Biochemist: The binder covers a patch of strands and loops on a DUF4352 domain-containing protein from Microcystis, where aromatic side chains lie among charged ones.

The target is: MKKGFFRWLPILALTIALSSNFYQNHDDIAQARNSRRVSNGFAFEIQNCNKDNNSVVCTFMVANLGEVRDLYFYPKDSIIIDSTGKQLKGSEGRIGGIGRDMVWVRDMPSRVPINGKILFKGNLPGRIVYLRLVGPGFSVEWR

The starting minibinder, 63 residues long, is: MSLEAYRELKRFYDEHYDVFKAFQEKFFEEKEKSGKLSPEGRAFLDLMEAMDRIFDEYEEKEQ

Backbone model:
């Protein structure tokens, strides 16, 4: 026996989702578009950066927008800067389960997003105001 | 491999990071241009994967 309130739930969810997506999408899309960068056919999107007294860990998604190819990423060429002007270089990172202070993904499939992260060792006391990720053939930055 | 041997390998790698990076960039560009990896490039990448596995194993033992 099907319940009548079950048919009303999809209508309410659609209405709320449309309204929330409209206002949230205008603000979140602007923030999400500002969080997405493309360089050399790789699309990067910062998910978040979490810091403590000893380190900062930023997570991101990366996708190959072109044909299958290799991706290389250099945490040690990457930098993060806070509002006090303090700068840290990356110490290690991973894309998927691969990498350390040099990161590589062989034969990265087309348009498959892969989780990545980068670790910056050190204390970053202020608000993060700049991030740059660097590898062969790409450099992406967020201000 | 012994812990002493690991530490010497890690020191050598860290001391010559720019050389390893230059080779990685060289073989990356080679594969991008030609679509294939030379025997030298394959050997280099195999070395890097072996070192990465060793460093991962011993990093847990160090702390």
């Amino acid at each position: 026996m099907k319940k009548g309130f079950f048919r009303w739930l999809p209508i309410l969810a659609l209405t709320i989702a449309l309204s929330s997506n409209f206002y949230q999408n205008h603000d979140d899309i602007a923030q999400a578009r500002n969080s997405r960068r493309v360089s050399n056919g790789f699309a990067f999107e910062i998910q978040n950066c979490n810091k403590d007294n000893n380190s900062v860990v930023c997570t991101f998604m990366v996708a190959n927008l072109g044909e299958v190819r290799d991706l290389y990423f250099y945490p040690k060429d990457s930098i993060i800067i806070d509002s006090t002007g303090k700068q840290l270089k990356g110490s290690e990172g991973r894309i998927g389960g691969i990498g350390r202070d040099m990161v590589w993904v062989r034969d990265m499939p087309s348009r498959v997003p892969i989780n990545g992260k980068i670790l910056f060792k050190g204390n970053l006391p202020g608000r993060i105001v700049y991030l740059r990720l660097v590898g062969p053939g790409f450099s992406v930055e967020w201000r | 491999m012994s812990l002493e041997a690991y530490r010497e390998l890690k020191r050598f790698y860290d001391e010559h990071y720019d050389v390893f990076k230059a080779f990685q960039e060289k073989f990356f560009e080679e594969k991008e241009k030609s679509g294939k990896l030379s025997p030298e490039g394959r050997a280099f990448l195999d070395l890097m994967e072996a070192m990465d596995r060793i460093f991962d194993e011993y990093e847990e033992k160090e702390q």

How do they meet?

Structural biologist: The binder's first helix lies along the target's Tyr72, Tyr74 and Met102, while its second offers acidic side chains to the target's Arg94, Arg100 and Arg106. Every structure and outcome here is a computed prediction, not a laboratory measurement.

Biochemist: Each step mutates the best design so far, the parent. Does leucine in place of both Gln24 and Glu49 compromise recognition?

Structural biologist: Yes, predicted recognition is compromised. In the parent, Gln24 rests against the target's Tyr72 and Met102, and Glu49 pairs with its Arg106. The variant cannot be placed reliably, so its contacts are unknown.

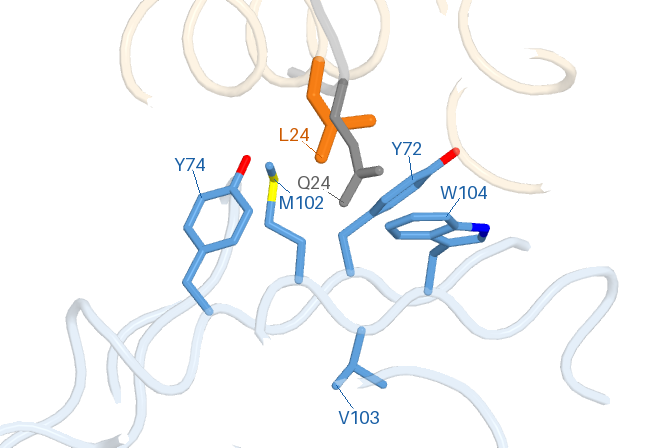
Leucine in place of Gln24 near target Tyr72, Met102 and Trp104, with the old side chain gray, the new orange and target residues blue. Dashes in these pictures mark polar contacts in a single prediction; a bond that most other predictions lack is treated as absent in the text.

Biochemist: Do lysine in place of Glu49 and tryptophan in place of Asp56 undermine what the parent does well?

Structural biologist: Yes, they severely undermine predicted binding, and no dependable arrangement emerges. The original acids form salt bridges with the target's Arg106, Arg94 and Arg100, so lost charge complementarity is a plausible cause.

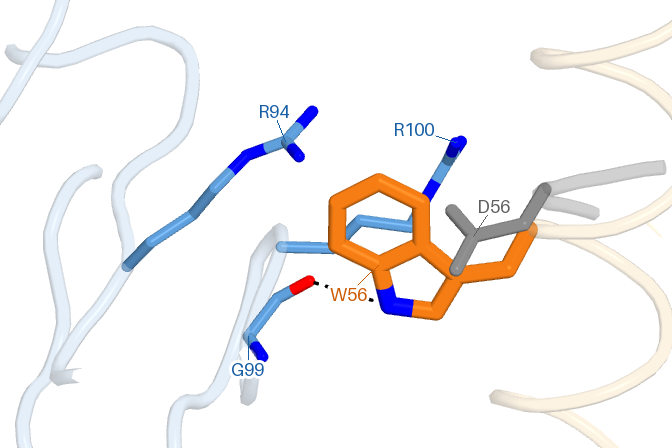
Tryptophan in place of Asp56, near target Arg94, Gly99 and Arg100.

Biochemist: Are lysine in place of Met48 and glutamate in place of Ala50 deleterious?

Structural biologist: No, they are predicted to be advantageous, and both are kept. Lys48 retains methionine's contact with target Met102 and adds a salt bridge to neighbouring Asp101. That may explain the gain, since position 50 makes no consistent contact either way, but neither mutation is tested alone.

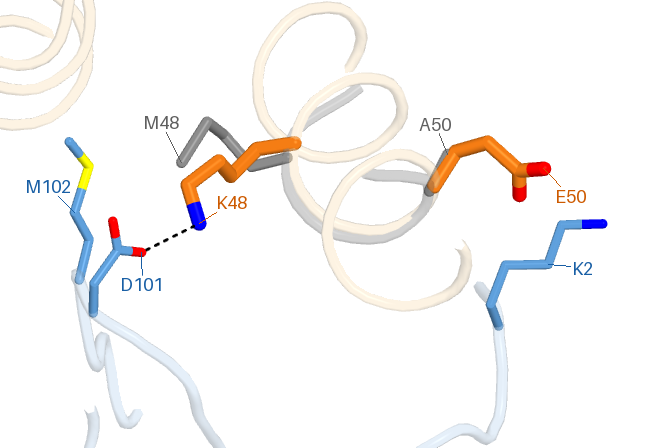
Lysine in place of Met48 and glutamate in place of Ala50, with the old binder overlaid on the new pose and target Lys2, Asp101 and Met102 drawn.

Biochemist: What happens to binding with alanine in place of Phe20?

Structural biologist: It is expected to stay put, so the parent stands. Either side chain only grazes target Met102, suggesting that the ring contributes little there.

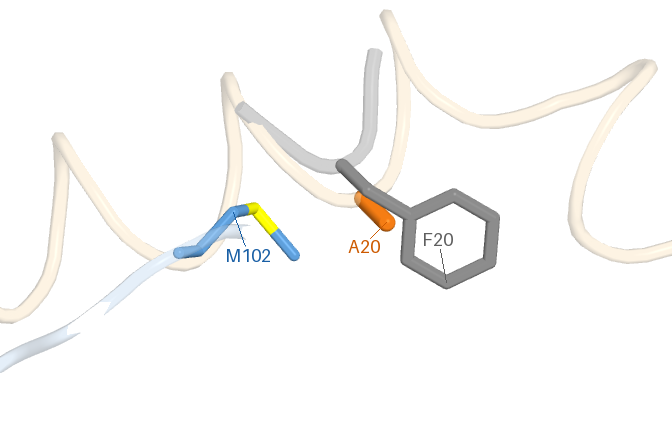
Alanine in place of Phe20, near target Met102.

Biochemist: Is glycine in place of Gln24 a help, a hindrance or neither?

Structural biologist: A predicted help, and it carries forward. Gln24 hydrogen-bonds to the target's Tyr72 and Met102 backbone and leans on its Trp104, whereas glycine scarcely reaches the two rings. Those losses don't explain a gain. Perhaps the helix settles better without the side chain, since binder Glu25 now meets target Pro136 and binder Phe28 meets target Leu71.

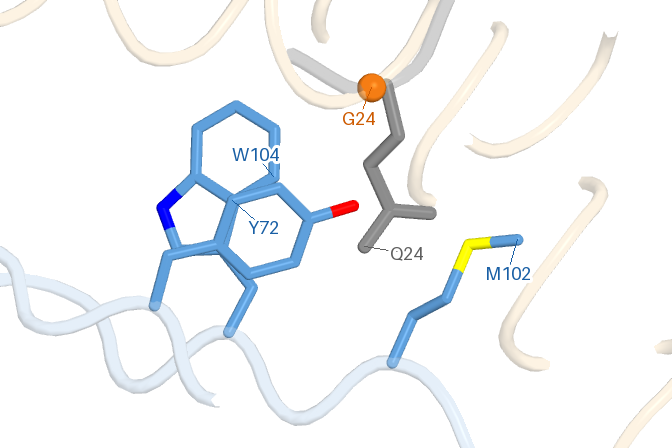
Glycine in place of Gln24, near target Tyr72, Met102 and Trp104.

Biochemist: Do methionine in place of Phe28 and glutamine in place of Asp52 compromise recognition?

Structural biologist: Yes, modelled recognition suffers badly. Phe28 touches the target's Asp70, Leu71, Tyr72, Trp104 and Pro136; methionine keeps only Tyr72 and Pro136. Gln52 removes a negative charge near target Asp101 and hydrogen-bonds to the Met102 backbone, but binder Lys48 loses its salt bridge. Either mutation could be responsible.

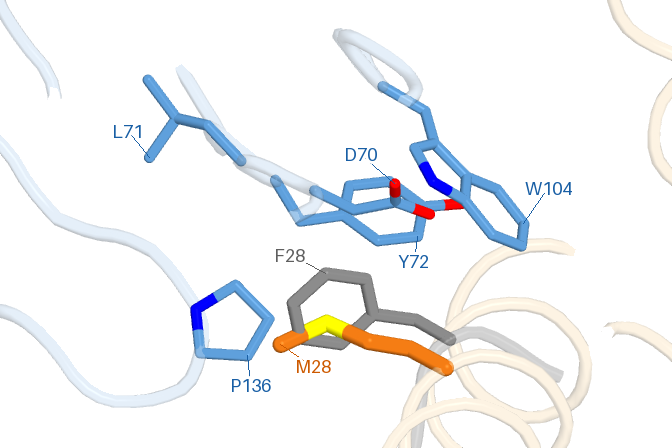
Methionine in place of Phe28, near target Tyr72, Trp104 and Pro136.

Biochemist: Do alanine in place of Glu25 and aspartate in place of Glu32 undermine the parent's strengths?

Structural biologist: No, predicted binding keeps pace, though neither is adopted. Position 25 gives up a hydrogen bond to target Tyr74 and contact with Pro136, and the shorter Asp32 loses the salt bridge to target Arg69. These interactions appear dispensable.

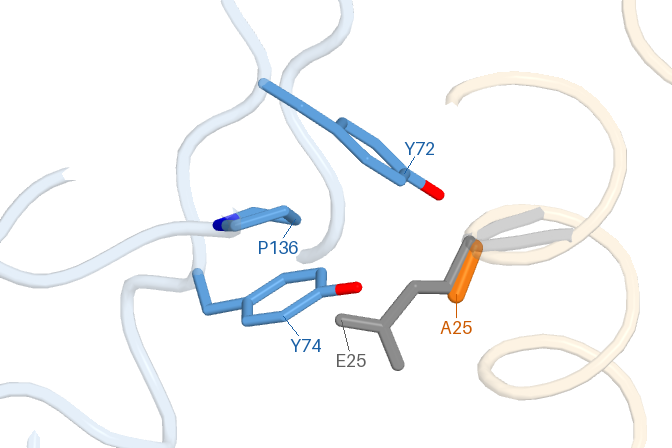
Alanine in place of Glu25, near target Tyr72, Tyr74 and Pro136.

Biochemist: Is tyrosine in place of Lys21 deleterious, together with aspartate in place of Glu32?

Structural biologist: Yes, the pair is predicted to be deleterious. Tyr21 still lies against target Tyr74, but trades lysine's salt bridge with target Asp77 for a hydrogen bond. Asp32 again loses target Arg69, which the previous step tolerates, so I suspect the missing lysine.

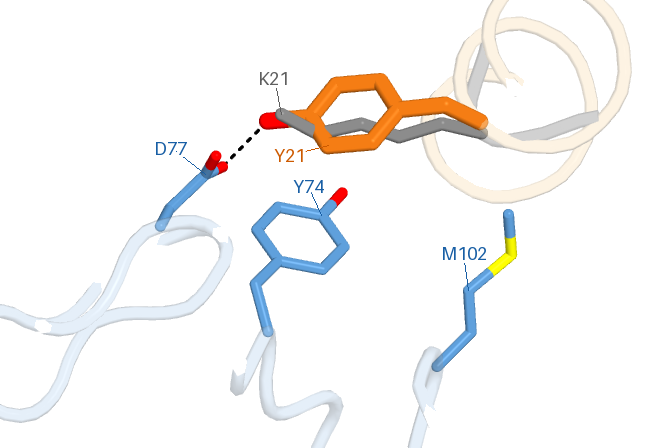
Tyrosine in place of Lys21, near target Tyr74, Asp77 and Met102.

Biochemist: What happens with tyrosine in place of Leu37 and serine in place of Asp56?

Structural biologist: Predicted binding goes down. In the binder's loop, Leu37 covers target Trp104, whereas tyrosine hydrogen-bonds to target Asp70. Ser56 replaces salt bridges to the target's Arg94 and Arg100 with a hydrogen bond to Arg94. Both the lost packing and the lost charge may matter.

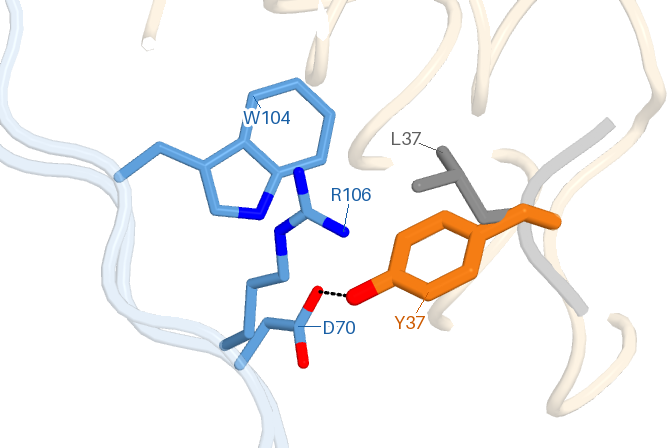
Tyrosine in place of Leu37, near target Asp70, Trp104 and Arg106.

Biochemist: What is your verdict on valine in place of Phe28?

Structural biologist: A hindrance to predicted binding. Of the ring's target partners, valine reaches only Tyr72. As a lone mutation, it suggests that this site needs a broad side chain and that hydrophobicity is not enough.

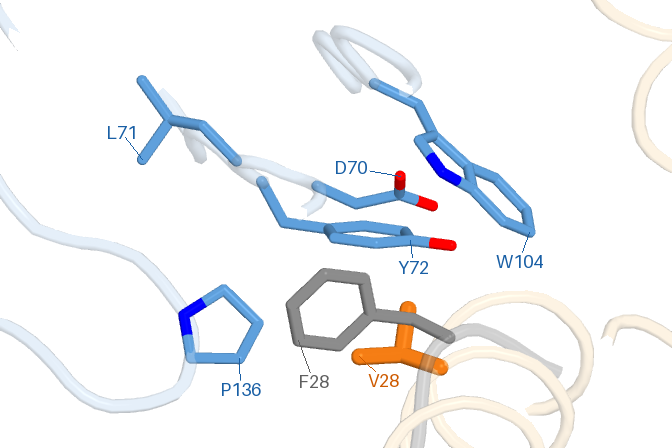
Valine in place of Phe28, near target Tyr72, Trp104 and Pro136.

Biochemist: Do aspartate in place of Tyr17 and tyrosine in place of Glu59 compromise recognition?

Structural biologist: Yes, computed recognition falls sharply. Asp17 gains a salt bridge to target Lys76 but forfeits tyrosine's packing across Lys76, Asp101 and Met102. Tyr59 loses glutamate's pairing with target Arg100 and finds no lasting partner. The new bridge apparently cannot offset the combined losses.

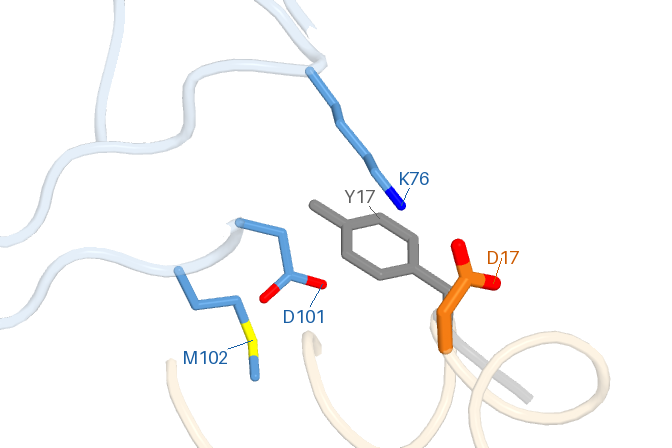
Aspartate in place of Tyr17, near target Lys76, Asp101 and Met102.

Biochemist: Do leucine in place of Glu25 and tyrosine in place of Ser34 undermine what the parent achieves?

Structural biologist: No, they are predicted to build on it, and both join the parent. Leu25 gives up the hydrogen bond to target Tyr74 but stays against Pro136, whose nonpolar ring plausibly suits leucine better than an acid. Position 34 has no regular target partner before or after.

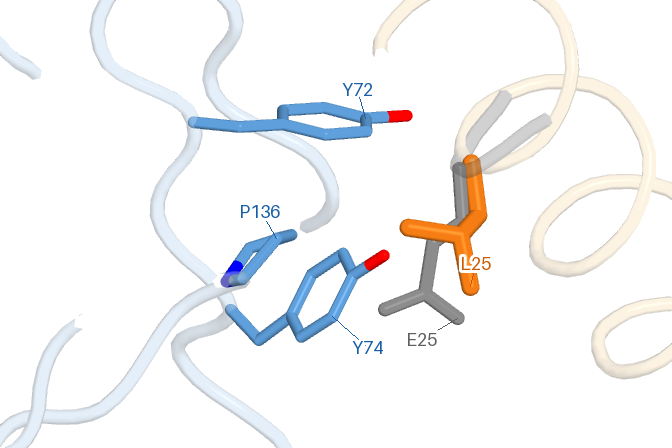
Leucine in place of Glu25, near target Tyr72, Tyr74 and Pro136.

Biochemist: Is alanine in place of Leu45 deleterious?

Structural biologist: No, it is predicted to be neutral, and leucine stays. Alanine still touches the target's Trp104 and Arg106, so the extra bulk seems unnecessary.

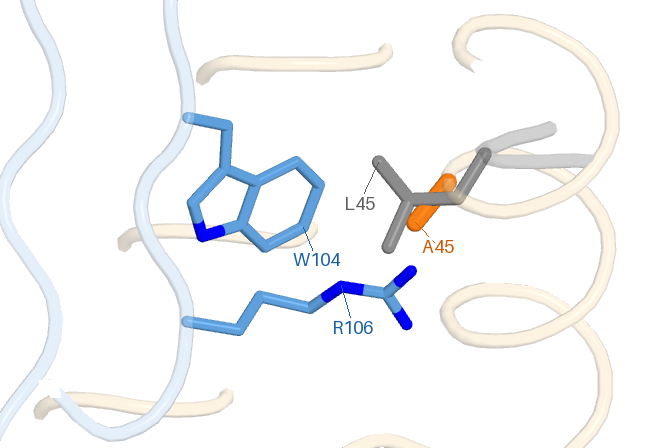
Alanine in place of Leu45, near target Trp104 and Arg106.

Biochemist: What happens with asparagine in place of Lys31 and glutamate in place of Arg42?

Structural biologist: Modelled binding stays about level, leaving the parent unchanged. Asn31 exchanges salt bridges with the target's Asp70 and Asp107 for a hydrogen bond to Asp70 and contact with Trp104. Glu42 turns repulsion from target Arg106 into a salt bridge, but binder Glu49 loses its own. The gains and losses may cancel.

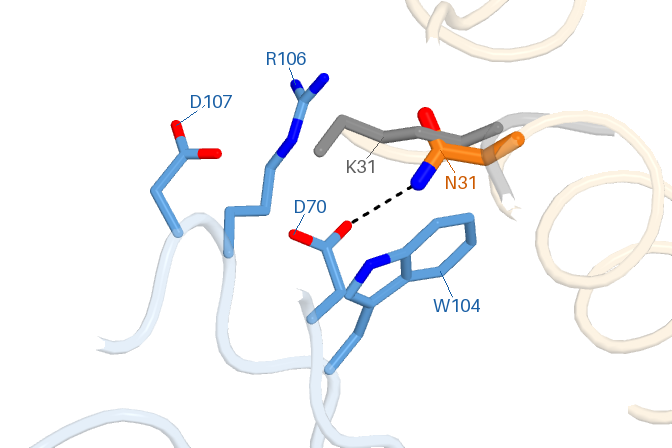
Asparagine in place of Lys31, near target Asp70, Trp104 and Asp107.

Biochemist: Do leucine in place of Glu8 and alanine in place of Glu60 help or hinder?

Structural biologist: Neither, really, in the prediction, and they are not kept. Old and new side chains alike make no sustained contact with the target.

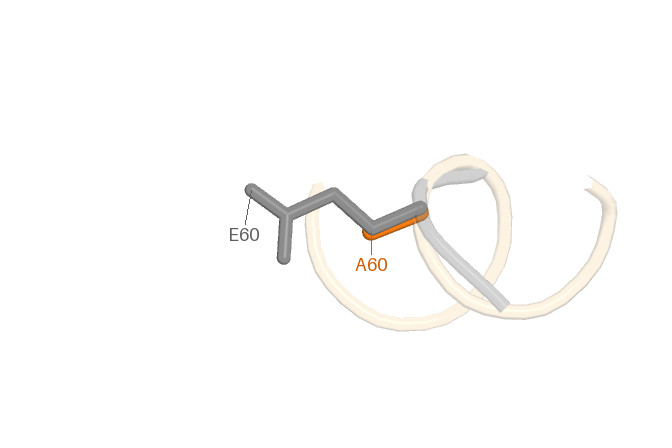
Alanine in place of Glu60, with no target residue close enough to draw.

Biochemist: Does tryptophan in place of Phe28 compromise recognition?

Structural biologist: No, predicted recognition is essentially unaffected, and phenylalanine remains. Tryptophan loses the target's Asp70 but spans its Tyr72, Trp104 and Pro136. Both methionine and valine miss Trp104, supporting the case for a large aromatic side chain.

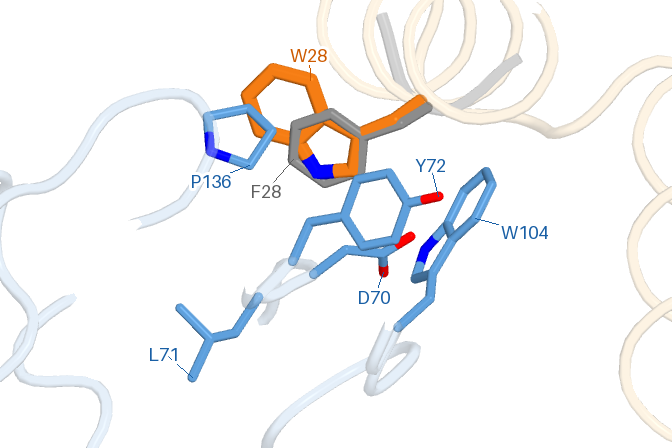
Tryptophan in place of Phe28, near target Tyr72, Trp104 and Pro136.

Biochemist: Do phenylalanine in place of Tyr17 and lysine in place of Leu25 undermine the parent?

Structural biologist: Yes, they undermine its predicted binding. Phe17 preserves tyrosine's contacts, while Lys25 leaves target Pro136 and only skims Tyr72 and Tyr74. That points toward position 25, without clearing the loss of tyrosine's hydroxyl.

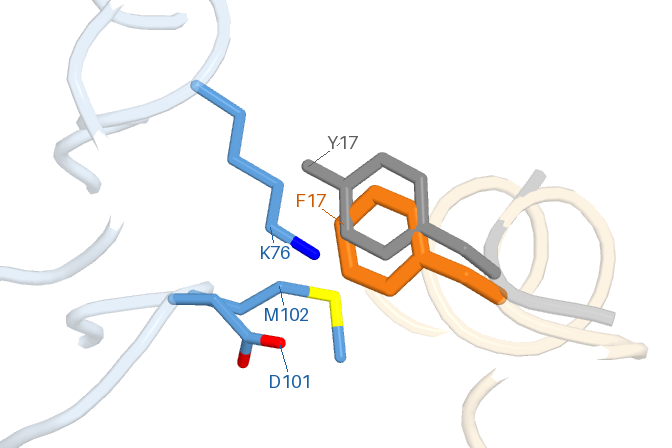
Phenylalanine in place of Tyr17, near target Lys76, Asp101 and Met102.

Biochemist: Is glutamate in place of Leu25 deleterious?

Structural biologist: Yes, deleterious to modelled binding. Leucine's packing against target Pro136 dwindles to a glancing contact. Because binder Tyr34 remains, this reversal isolates a contribution from leucine.

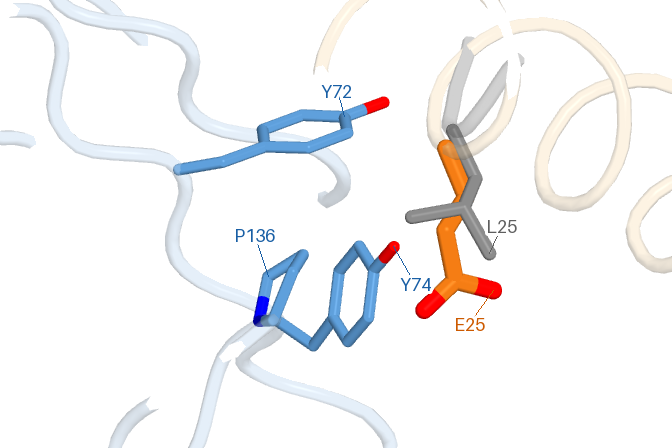
Glutamate in place of Leu25, near target Tyr72, Tyr74 and Pro136.

Biochemist: Which design comes out best overall?

Structural biologist: The one carrying Gly24, Leu25, Tyr34, Lys48 and Glu50. Its interface is confidently modelled, and it is predicted to bind far better than the start.

Its sequence is: MSLEAYRELKRFYDEHYDVFKAFGLKFFEEKEKYGKLSPEGRAFLDLKEEMDRIFDEYEEKEQ

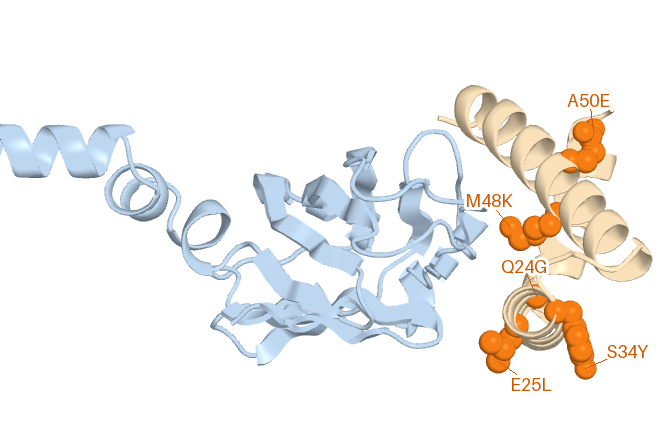
The final complex, with the target pale blue, the binder pale orange and side chains that differ from the start as orange spheres.

Biochemist: So what does this target want from a binder?

Structural biologist: Along the first helix, the predictions favor a large aromatic at 28 against the target's Tyr72, Trp104 and Pro136, leucine at 25, and glycine over glutamine at 24. With less certainty, since the evidence comes from paired mutations, they favor an aromatic at 17, leucine at 37, lysines at 21 and 48 facing target Asp77 and Asp101, and acids at 49, 56 and 59 facing the target's arginines. They argue against shrinking position 28, putting a charge at 25, or stripping those acids from the second helix.